# Editing a minibinder against an SRPBCC family protein

The target was an SRPBCC family protein from Bacteroidota.

Target sequence: MTRKFLILSLFLLNAGPAGTQIPKPRATINRVQTDYQGKRVKARQLSVQSEIPMPVEEVWAKVQTPALLEFVAKGMIRFNPMDEGFPEKWEAGKTYSTRMRIWGVLPFGGIHYLKIEKIDESKYQIATHEWDNRAKIWKHEITLKDLGDGRTHYEDTIVIYGGGLTGLITRFARRFYIHRQKRWQIVAEEGID

Starting binder sequence: MFKDYDLDELLFFLLLASVRFDEKKKKYIVYLRVNGKIVFIESKDLEKFLEEIKEKVENSPVTIILTKPEDGEYEFFDVDTGEFKIMTLKEYES

Co-folded model of the target and the binder:
Amino acid sequence: MTRKFLILSLFLLNAGPAGTQIPKPRATINRVQTDYQGKRVKARQLSVQSEIPMPVEEVWAKVQTPALLEFVAKGMIRFNPMDEGFPEKWEAGKTYSTRMRIWGVLPFGGIHYLKIEKIDESKYQIATHEWDNRAKIWKHEITLKDLGDGRTHYEDTIVIYGGGLTGLITRFARRFYIHRQKRWQIVAEEGID
Amino acid sequence: MFKDYDLDELLFFLLLASVRFDEKKKKYIVYLRVNGKIVFIESKDLEKFLEEIKEKVENSPVTIILTKPEDGEYEFFDVDTGEFKIMTLKEYES
């Protein structure tokens, strides 16, 4: 009595799932101290970083625009700029104001102020200072680094203080900057136009 | 309209929009409507605060009071229906 197994010859390629996928954003949170109204206060520093498959000069041009901010925030935060609205490009030394709505519907923080502290072409760095009724300190730096092969290392670093709400706000910020950096992959594939 | 949301994530963002902190008392504060009554929830411990709110949402009809407009109108979010409403507190309590 012989059992015949029909052996289906499967040609298994050594290429499993493509190893060319951009790693998910990496987030870390550290306890820090910062100055607020003449006092040392306990704050959090959030770092979120990833690689964008886009030349650094192109990333740098886009990151200087409110249109890019609105695109990468889409699906989590909608901005309703106040007064004269957002410019076509951020201007160093200028302060802008906006209301924010989570998922386009939940009001958050009242009026949010965003001051562009510095735009440094030589370091590919933008620094902002932002604040509202919940986030008393939101010091944000975007830093780009050329990876030399049409790819950009992109890092958001944020110092956050909101009094007793610091922990809650930091949990939000972690989600928000991960969301933004994931959407940068869409920017790289399709543009924002 | 409520659908297949992850309840923990929904509550997190709703509370992010509605929670207050009393800096003198060091307490987290939210206003809810639970079974048609306004309830004042407070705690010094954020994790216990979130768990208490989750328990009420899981065991009762709850509406989260998002803001207190200066003219006596409030923005409400009904957790069970997923709808926003703007109304006076009197209208909502009726």

All structures and changes in binding described here were predicted by computation, not measured.

## Round 1: E47D and T67S

E47D shortened the binder's Glu47, a helix 2 residue that formed a salt bridge with target Arg171. T67S changed a strand 4 residue with no lasting target contact. With these edits, the variant was predicted to roughly match the starting design, which remained the reference for comparison.

Asp47 kept the salt bridge and Ser67 stayed off the target, suggesting that either acidic side chain could serve at position 47.

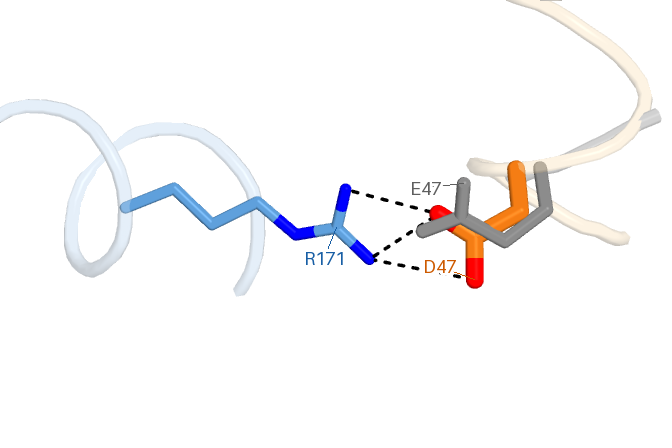
E47D beside target Arg171, with the old side chain in gray, the new one in orange and the target in blue. Throughout, dashed lines are the polar contacts of just the one model drawn; a bond that most other predictions lack is treated as absent in the text.

## Round 2: L16N and S18N

Both edits put asparagine into binder helix 1. Leu16 had nestled among target Ile102, Phe108, Leu168 and Phe172, while Ser18 only grazed target Arg134. Predicted binding afterward was weaker, and the reference stood.

Asn16 hydrogen-bonded to the backbone of target Pro107 but kept only Phe108 of its old partners, and Asn18 made no stable contact. A polar amide probably suited this hydrophobic patch poorly, though neither edit was tested alone.

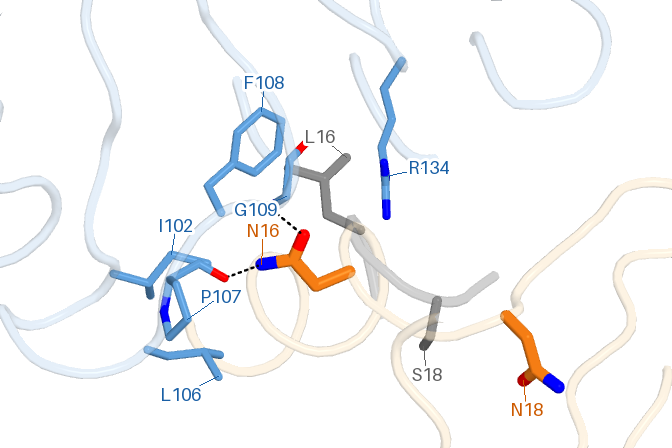
L16N and S18N with nearby target residues, including Ile102, Pro107, Phe108 and Arg134.

## Round 3: F21Q and F84M

These edits replaced two binder rings: Phe21 in strand 1, which lay against target Gly164 and Leu165, and Phe84 in strand 6, which met target Val105 and Leu106. The computed effect on binding was strongly unfavorable, so both were dropped.

The variant could not be placed reliably on the target, leaving its contacts unknown. Either ring may have helped seat the binder or support its fold.

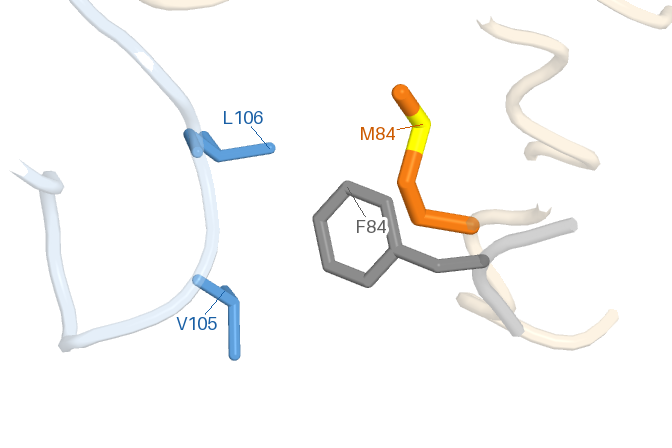
F84M overlaid on the earlier pose, beside target Val105 and Leu106.

## Round 4: L10K and S18A

In binder helix 1, L10K replaced a leucine resting on target Trp103, and S18A replaced the serine grazing target Arg134. The mutant showed enhanced predicted binding and became the reference, carrying both edits forward.

Lys10 and Ala18 only brushed those same partners, while target Leu106 gained contact with binder Phe77 and lost it with binder Phe84. These contacts did not clearly explain the gain. Alanine may have steadied the helix, or lysine may have suited a partly exposed site.

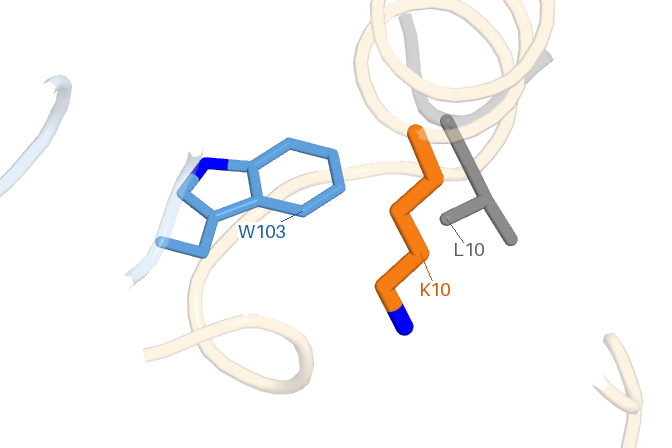
L10K next to target Trp103.

## Round 5: K10A and E47K

K10A trimmed the binder lysine that skimmed target Trp103, and E47K reversed the charge of the glutamate paired with target Arg171. Together they appeared to impair binding in the prediction, and neither was kept.

Ala10 still skimmed the tryptophan, but Lys47 had no steady partner and the binder shifted on the target. Losing the salt bridge was a plausible cause, since lysine and arginine repel, although K10A may have contributed.

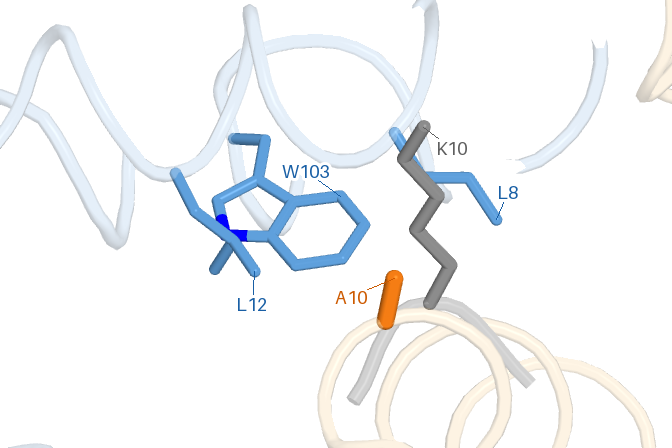
K10A with target Leu8, Leu12 and Trp103.

## Round 6: K10V and Y28W

Binder Lys10, at the fringe of target Trp103, became valine. Binder Tyr28, which leaned from strand 2 onto target Leu165, became tryptophan. Against this variant, the reference was predicted to be by far the better binder, and it was retained.

No trustworthy arrangement of the complex emerged, so contacts offered no explanation. Valine is a poor helix former and tryptophan needs more room than tyrosine; either could have mattered.

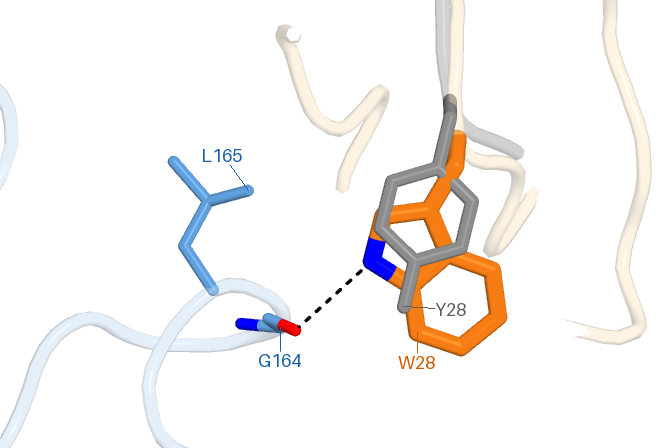
Y28W beside target Gly164 and Leu165.

## Round 7: F12A

F12A removed a ring from binder helix 1 that had touched target Leu168, Arg171, Phe172 and Arg175. Modelled binding after the edit was weaker, so Phe12 stayed.

Ala12 no longer held any target contact. New contacts from binder Tyr5 to target Met76 and binder Leu50 to target Arg171 evidently did not compensate. The ring probably mattered because it covered both hydrophobic side chains and the nonpolar stems of the arginines.

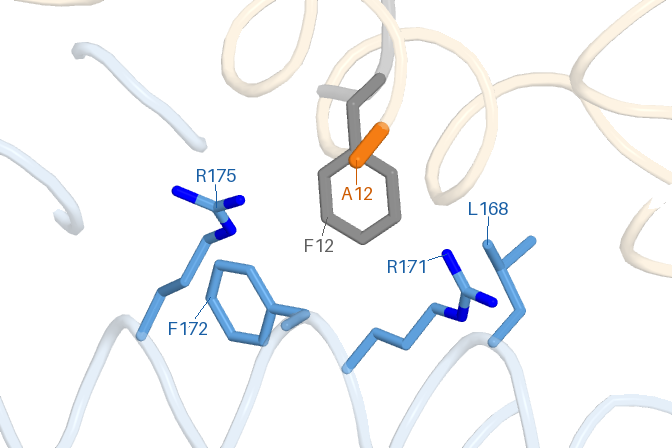
F12A facing target Leu168, Arg171, Phe172 and Arg175.

## Round 8: D6Y and E75Y

Tyrosine replaced two acidic binder residues: Asp6, in a loop without stable target contact, and Glu75, in strand 5 against target Pro107. The predicted effect on binding was unfavorable, and the reference was unchanged.

Tyr6 found no partner, and Tyr75 still met the proline. Binder Phe84 regained target Leu106, but binder Phe2 and Tyr5 both left target Trp103. Disturbing the binder's N-terminal loop may have been the cost, though the edits' effects could not be separated.

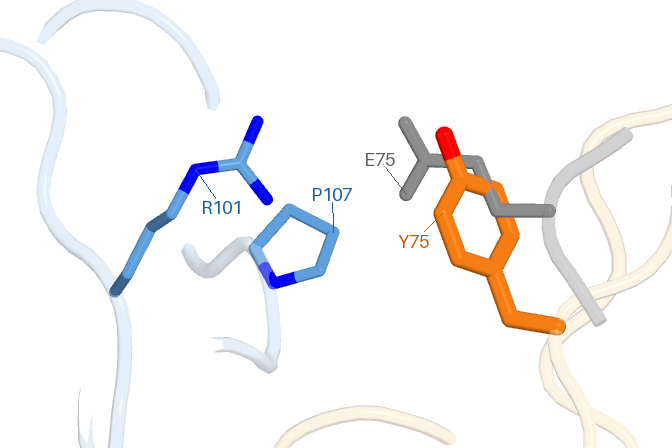
E75Y near target Arg101 and Pro107.

## Round 9: L50F and F84Y

L50F enlarged a binder helix 2 residue that just reached target Arg171. F84Y added a hydroxyl to the strand 6 ring, which in the reference sat on target Pro107. This mutant's computed binding was enhanced, and it became the new reference.

Phe50 lightly touched target Leu168, and Tyr84 settled against target Val105. Either ring may have fitted the edge of the interface better, but these modest changes did not reveal which edit helped.

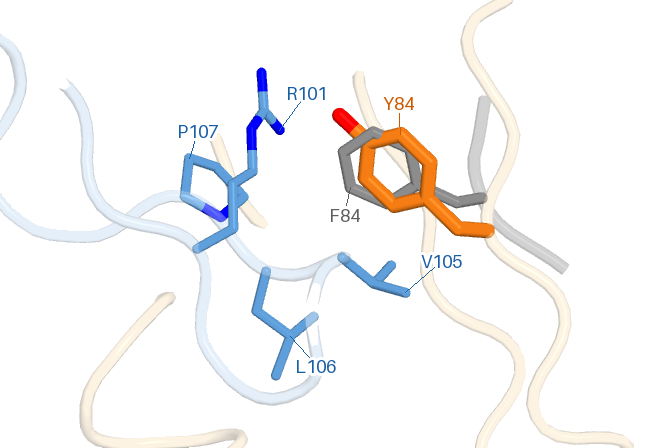
F84Y with target Arg101, Val105, Leu106 and Pro107.

## Round 10: F13A and V19I

F13A cut back a binder helix 1 ring surrounded by target Met76, Ile102, Trp103, Phe172 and Arg175. V19I enlarged a loop residue that touched target Leu168 and hydrogen-bonded through its backbone to target Arg134. The pair appeared to impair predicted binding severely and was discarded.

Ala13 retained only Trp103, the binder shifted, and its Glu9 lost a salt bridge to target Arg175. Ile19 kept its contacts and added target Leu165. The missing ring was therefore the likelier cause, although no variant isolated it.

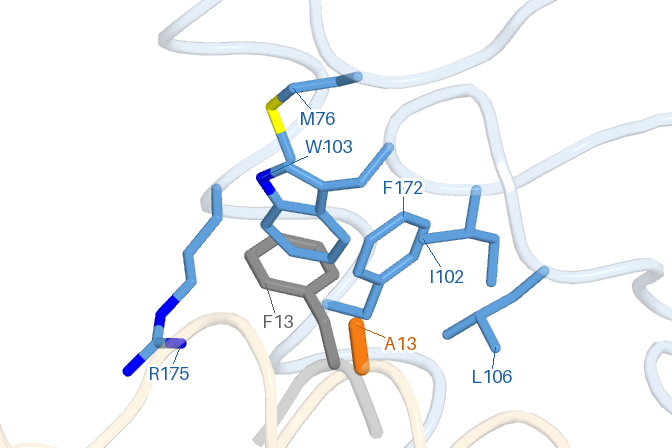
F13A among target Met76, Ile102, Trp103, Leu106, Phe172 and Arg175.

## Round 11: E9Y and L16W

In binder helix 1, E9Y replaced the glutamate bridging to target Arg175, and L16W enlarged the leucine lying among target Ile102, Phe108, Leu168 and Phe172. If these edits went ahead, the reference was expected to be much the better binder, so it stayed.

Tyr9 traded the salt bridge for contact with target Met76 and Trp103. Trp16 lost target Ile102 and reached Ile169, while binder Tyr28 and Tyr84 lost target Leu165 and Val105, respectively. Excess bulk, the lost charge pair or both may have been responsible.

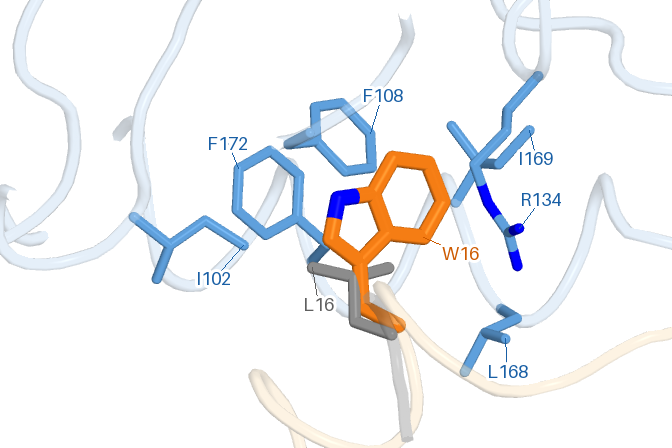
L16W with target Ile102, Phe108, Arg134, Leu168, Ile169 and Phe172.

## Round 12: F12K

F12K put a positive charge where the binder's Phe12 covered target Leu168, Arg171, Phe172 and Arg175. Its modelled effect on binding was highly unfavorable, and the edit was rejected.

Of those partners, Lys12 touched only Arg171, bringing like charges together. The penalty was larger than alanine's had been against an earlier reference, suggesting that repulsion added to the cost of losing the ring.

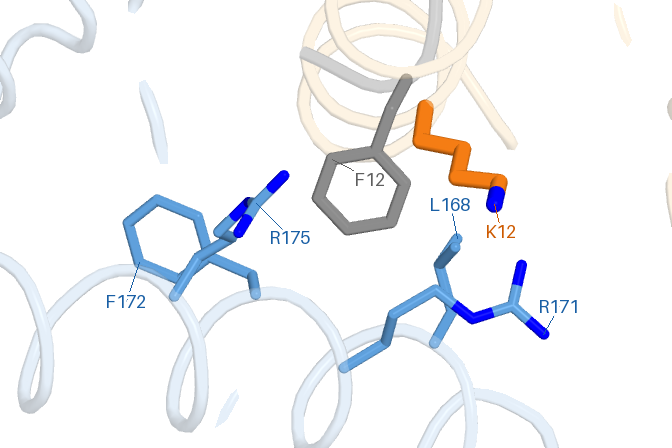
F12K opposite target Leu168, Arg171, Phe172 and Arg175.

## Round 13: A17W

A17W placed a large ring near the end of binder helix 1, where Ala17 touched target Leu106 and hydrogen-bonded through its backbone to target Arg134. In the prediction, the edit appeared to improve binding, and it joined the reference.

Trp17 preserved both interactions and extended to target Pro107. Binder Tyr84 gained contact with target Leu106 as binder Leu14 lost it, and binder Tyr5 gave up a hydrogen bond to the backbone of target Gly75. The broad indole probably covered nonpolar surface beyond alanine's reach.

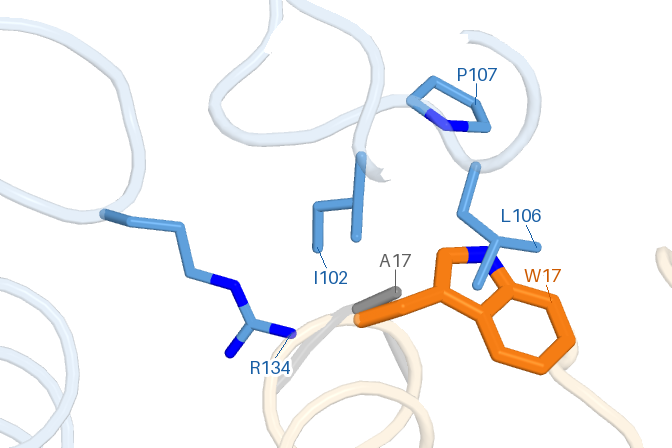
A17W beside target Ile102, Leu106, Pro107 and Arg134.

## Round 14: L11I and W17A

L11I altered a binder helix 1 residue with no persistent target contact, and W17A removed the indole lying on target Leu106 and Pro107. The mutant had diminished predicted binding, so neither edit was adopted.

Ala17 kept Leu106 and its backbone bond to target Arg134 but lost Pro107, while Ile11 remained off the target. Binder Tyr84 also lost Leu106. This largely mirrored the previous round and supported the value of Trp17, without excluding an effect of L11I.

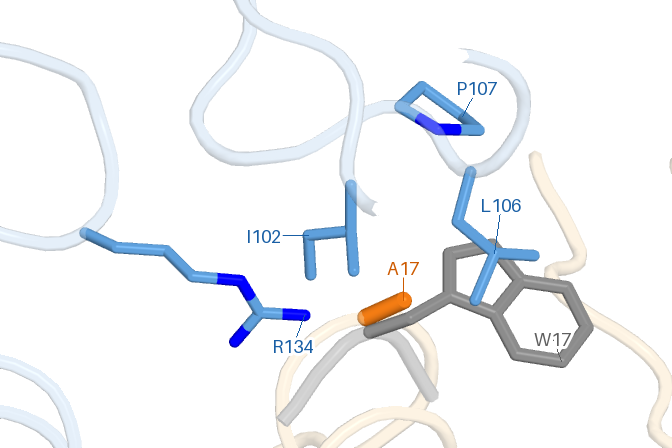
W17A beside target Ile102, Leu106, Pro107 and Arg134.

## Round 15: F2W

F2W enlarged a ring in the binder's N-terminal loop that rested on target Trp103. The edit appeared to have essentially no effect on computed binding, and the reference kept Phe2.

Trp2 met the same tryptophan and nothing new, suggesting that phenylalanine already covered the available surface.

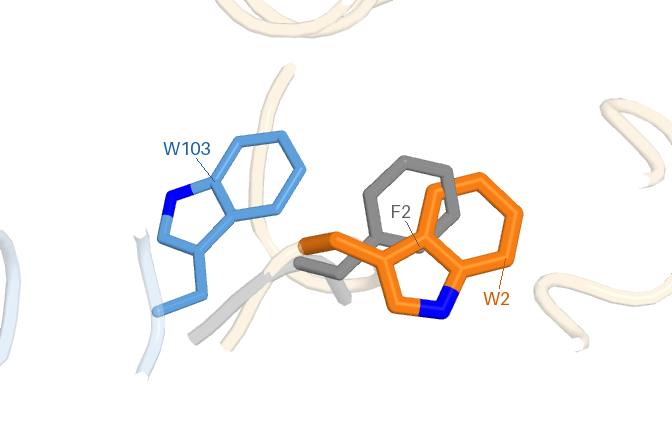
F2W next to target Trp103.

## What this target wants from a binder

The best design overall came from round 13 and carried L10K, A17W, S18A, L50F and F84Y. It was predicted to bind far better than the start, with a confidently modelled interface.

Final binder sequence: MFKDYDLDEKLFFLLLWAVRFDEKKKKYIVYLRVNGKIVFIESKDLEKFFEEIKEKVENSPVTIILTKPEDGEYEFFDVDTGEYKIMTLKEYES

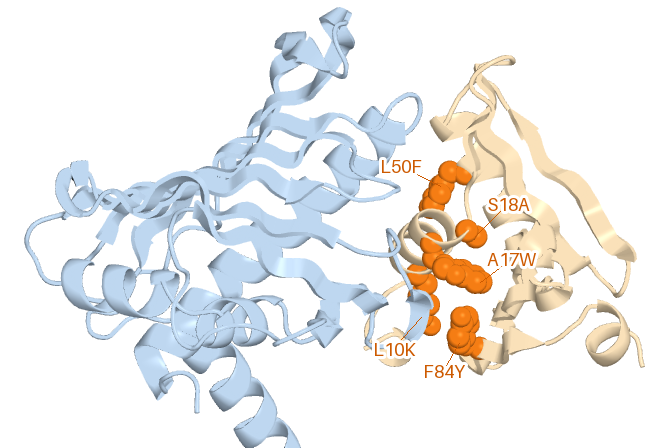
The final complex, with the target in pale blue, the binder in pale orange and side chains that differ from the start as orange spheres.

The predictions favored a hydrophobic face on binder helix 1: aromatic rings at positions 12 and 13 and a medium-sized leucine at 16, together covering the target surface around Ile102, Leu168 and Phe172. Tryptophan at binder position 17, reaching target Leu106 and Pro107, was the only gain traced to a single edit.

Around that core, the favored design paired its acidic Glu9 and Glu47 with target Arg175 and Arg171, and offered backbone hydrogen bonds from positions 16, 17 and 19 to target Arg134. Binder aromatics lined the rim, with Phe2 and Tyr5 on target Trp103, Phe21 and Tyr28 on target Leu165, and Phe77 and Tyr84 on target Leu106.

The predictions most directly disfavored alanine or lysine at binder position 12. With less certainty, because the edits came in pairs, they also argued against shrinking position 13, making 16 polar or oversized, removing the negative charge at 9 or 47, enlarging 28, and giving up the rings at 21 and 84.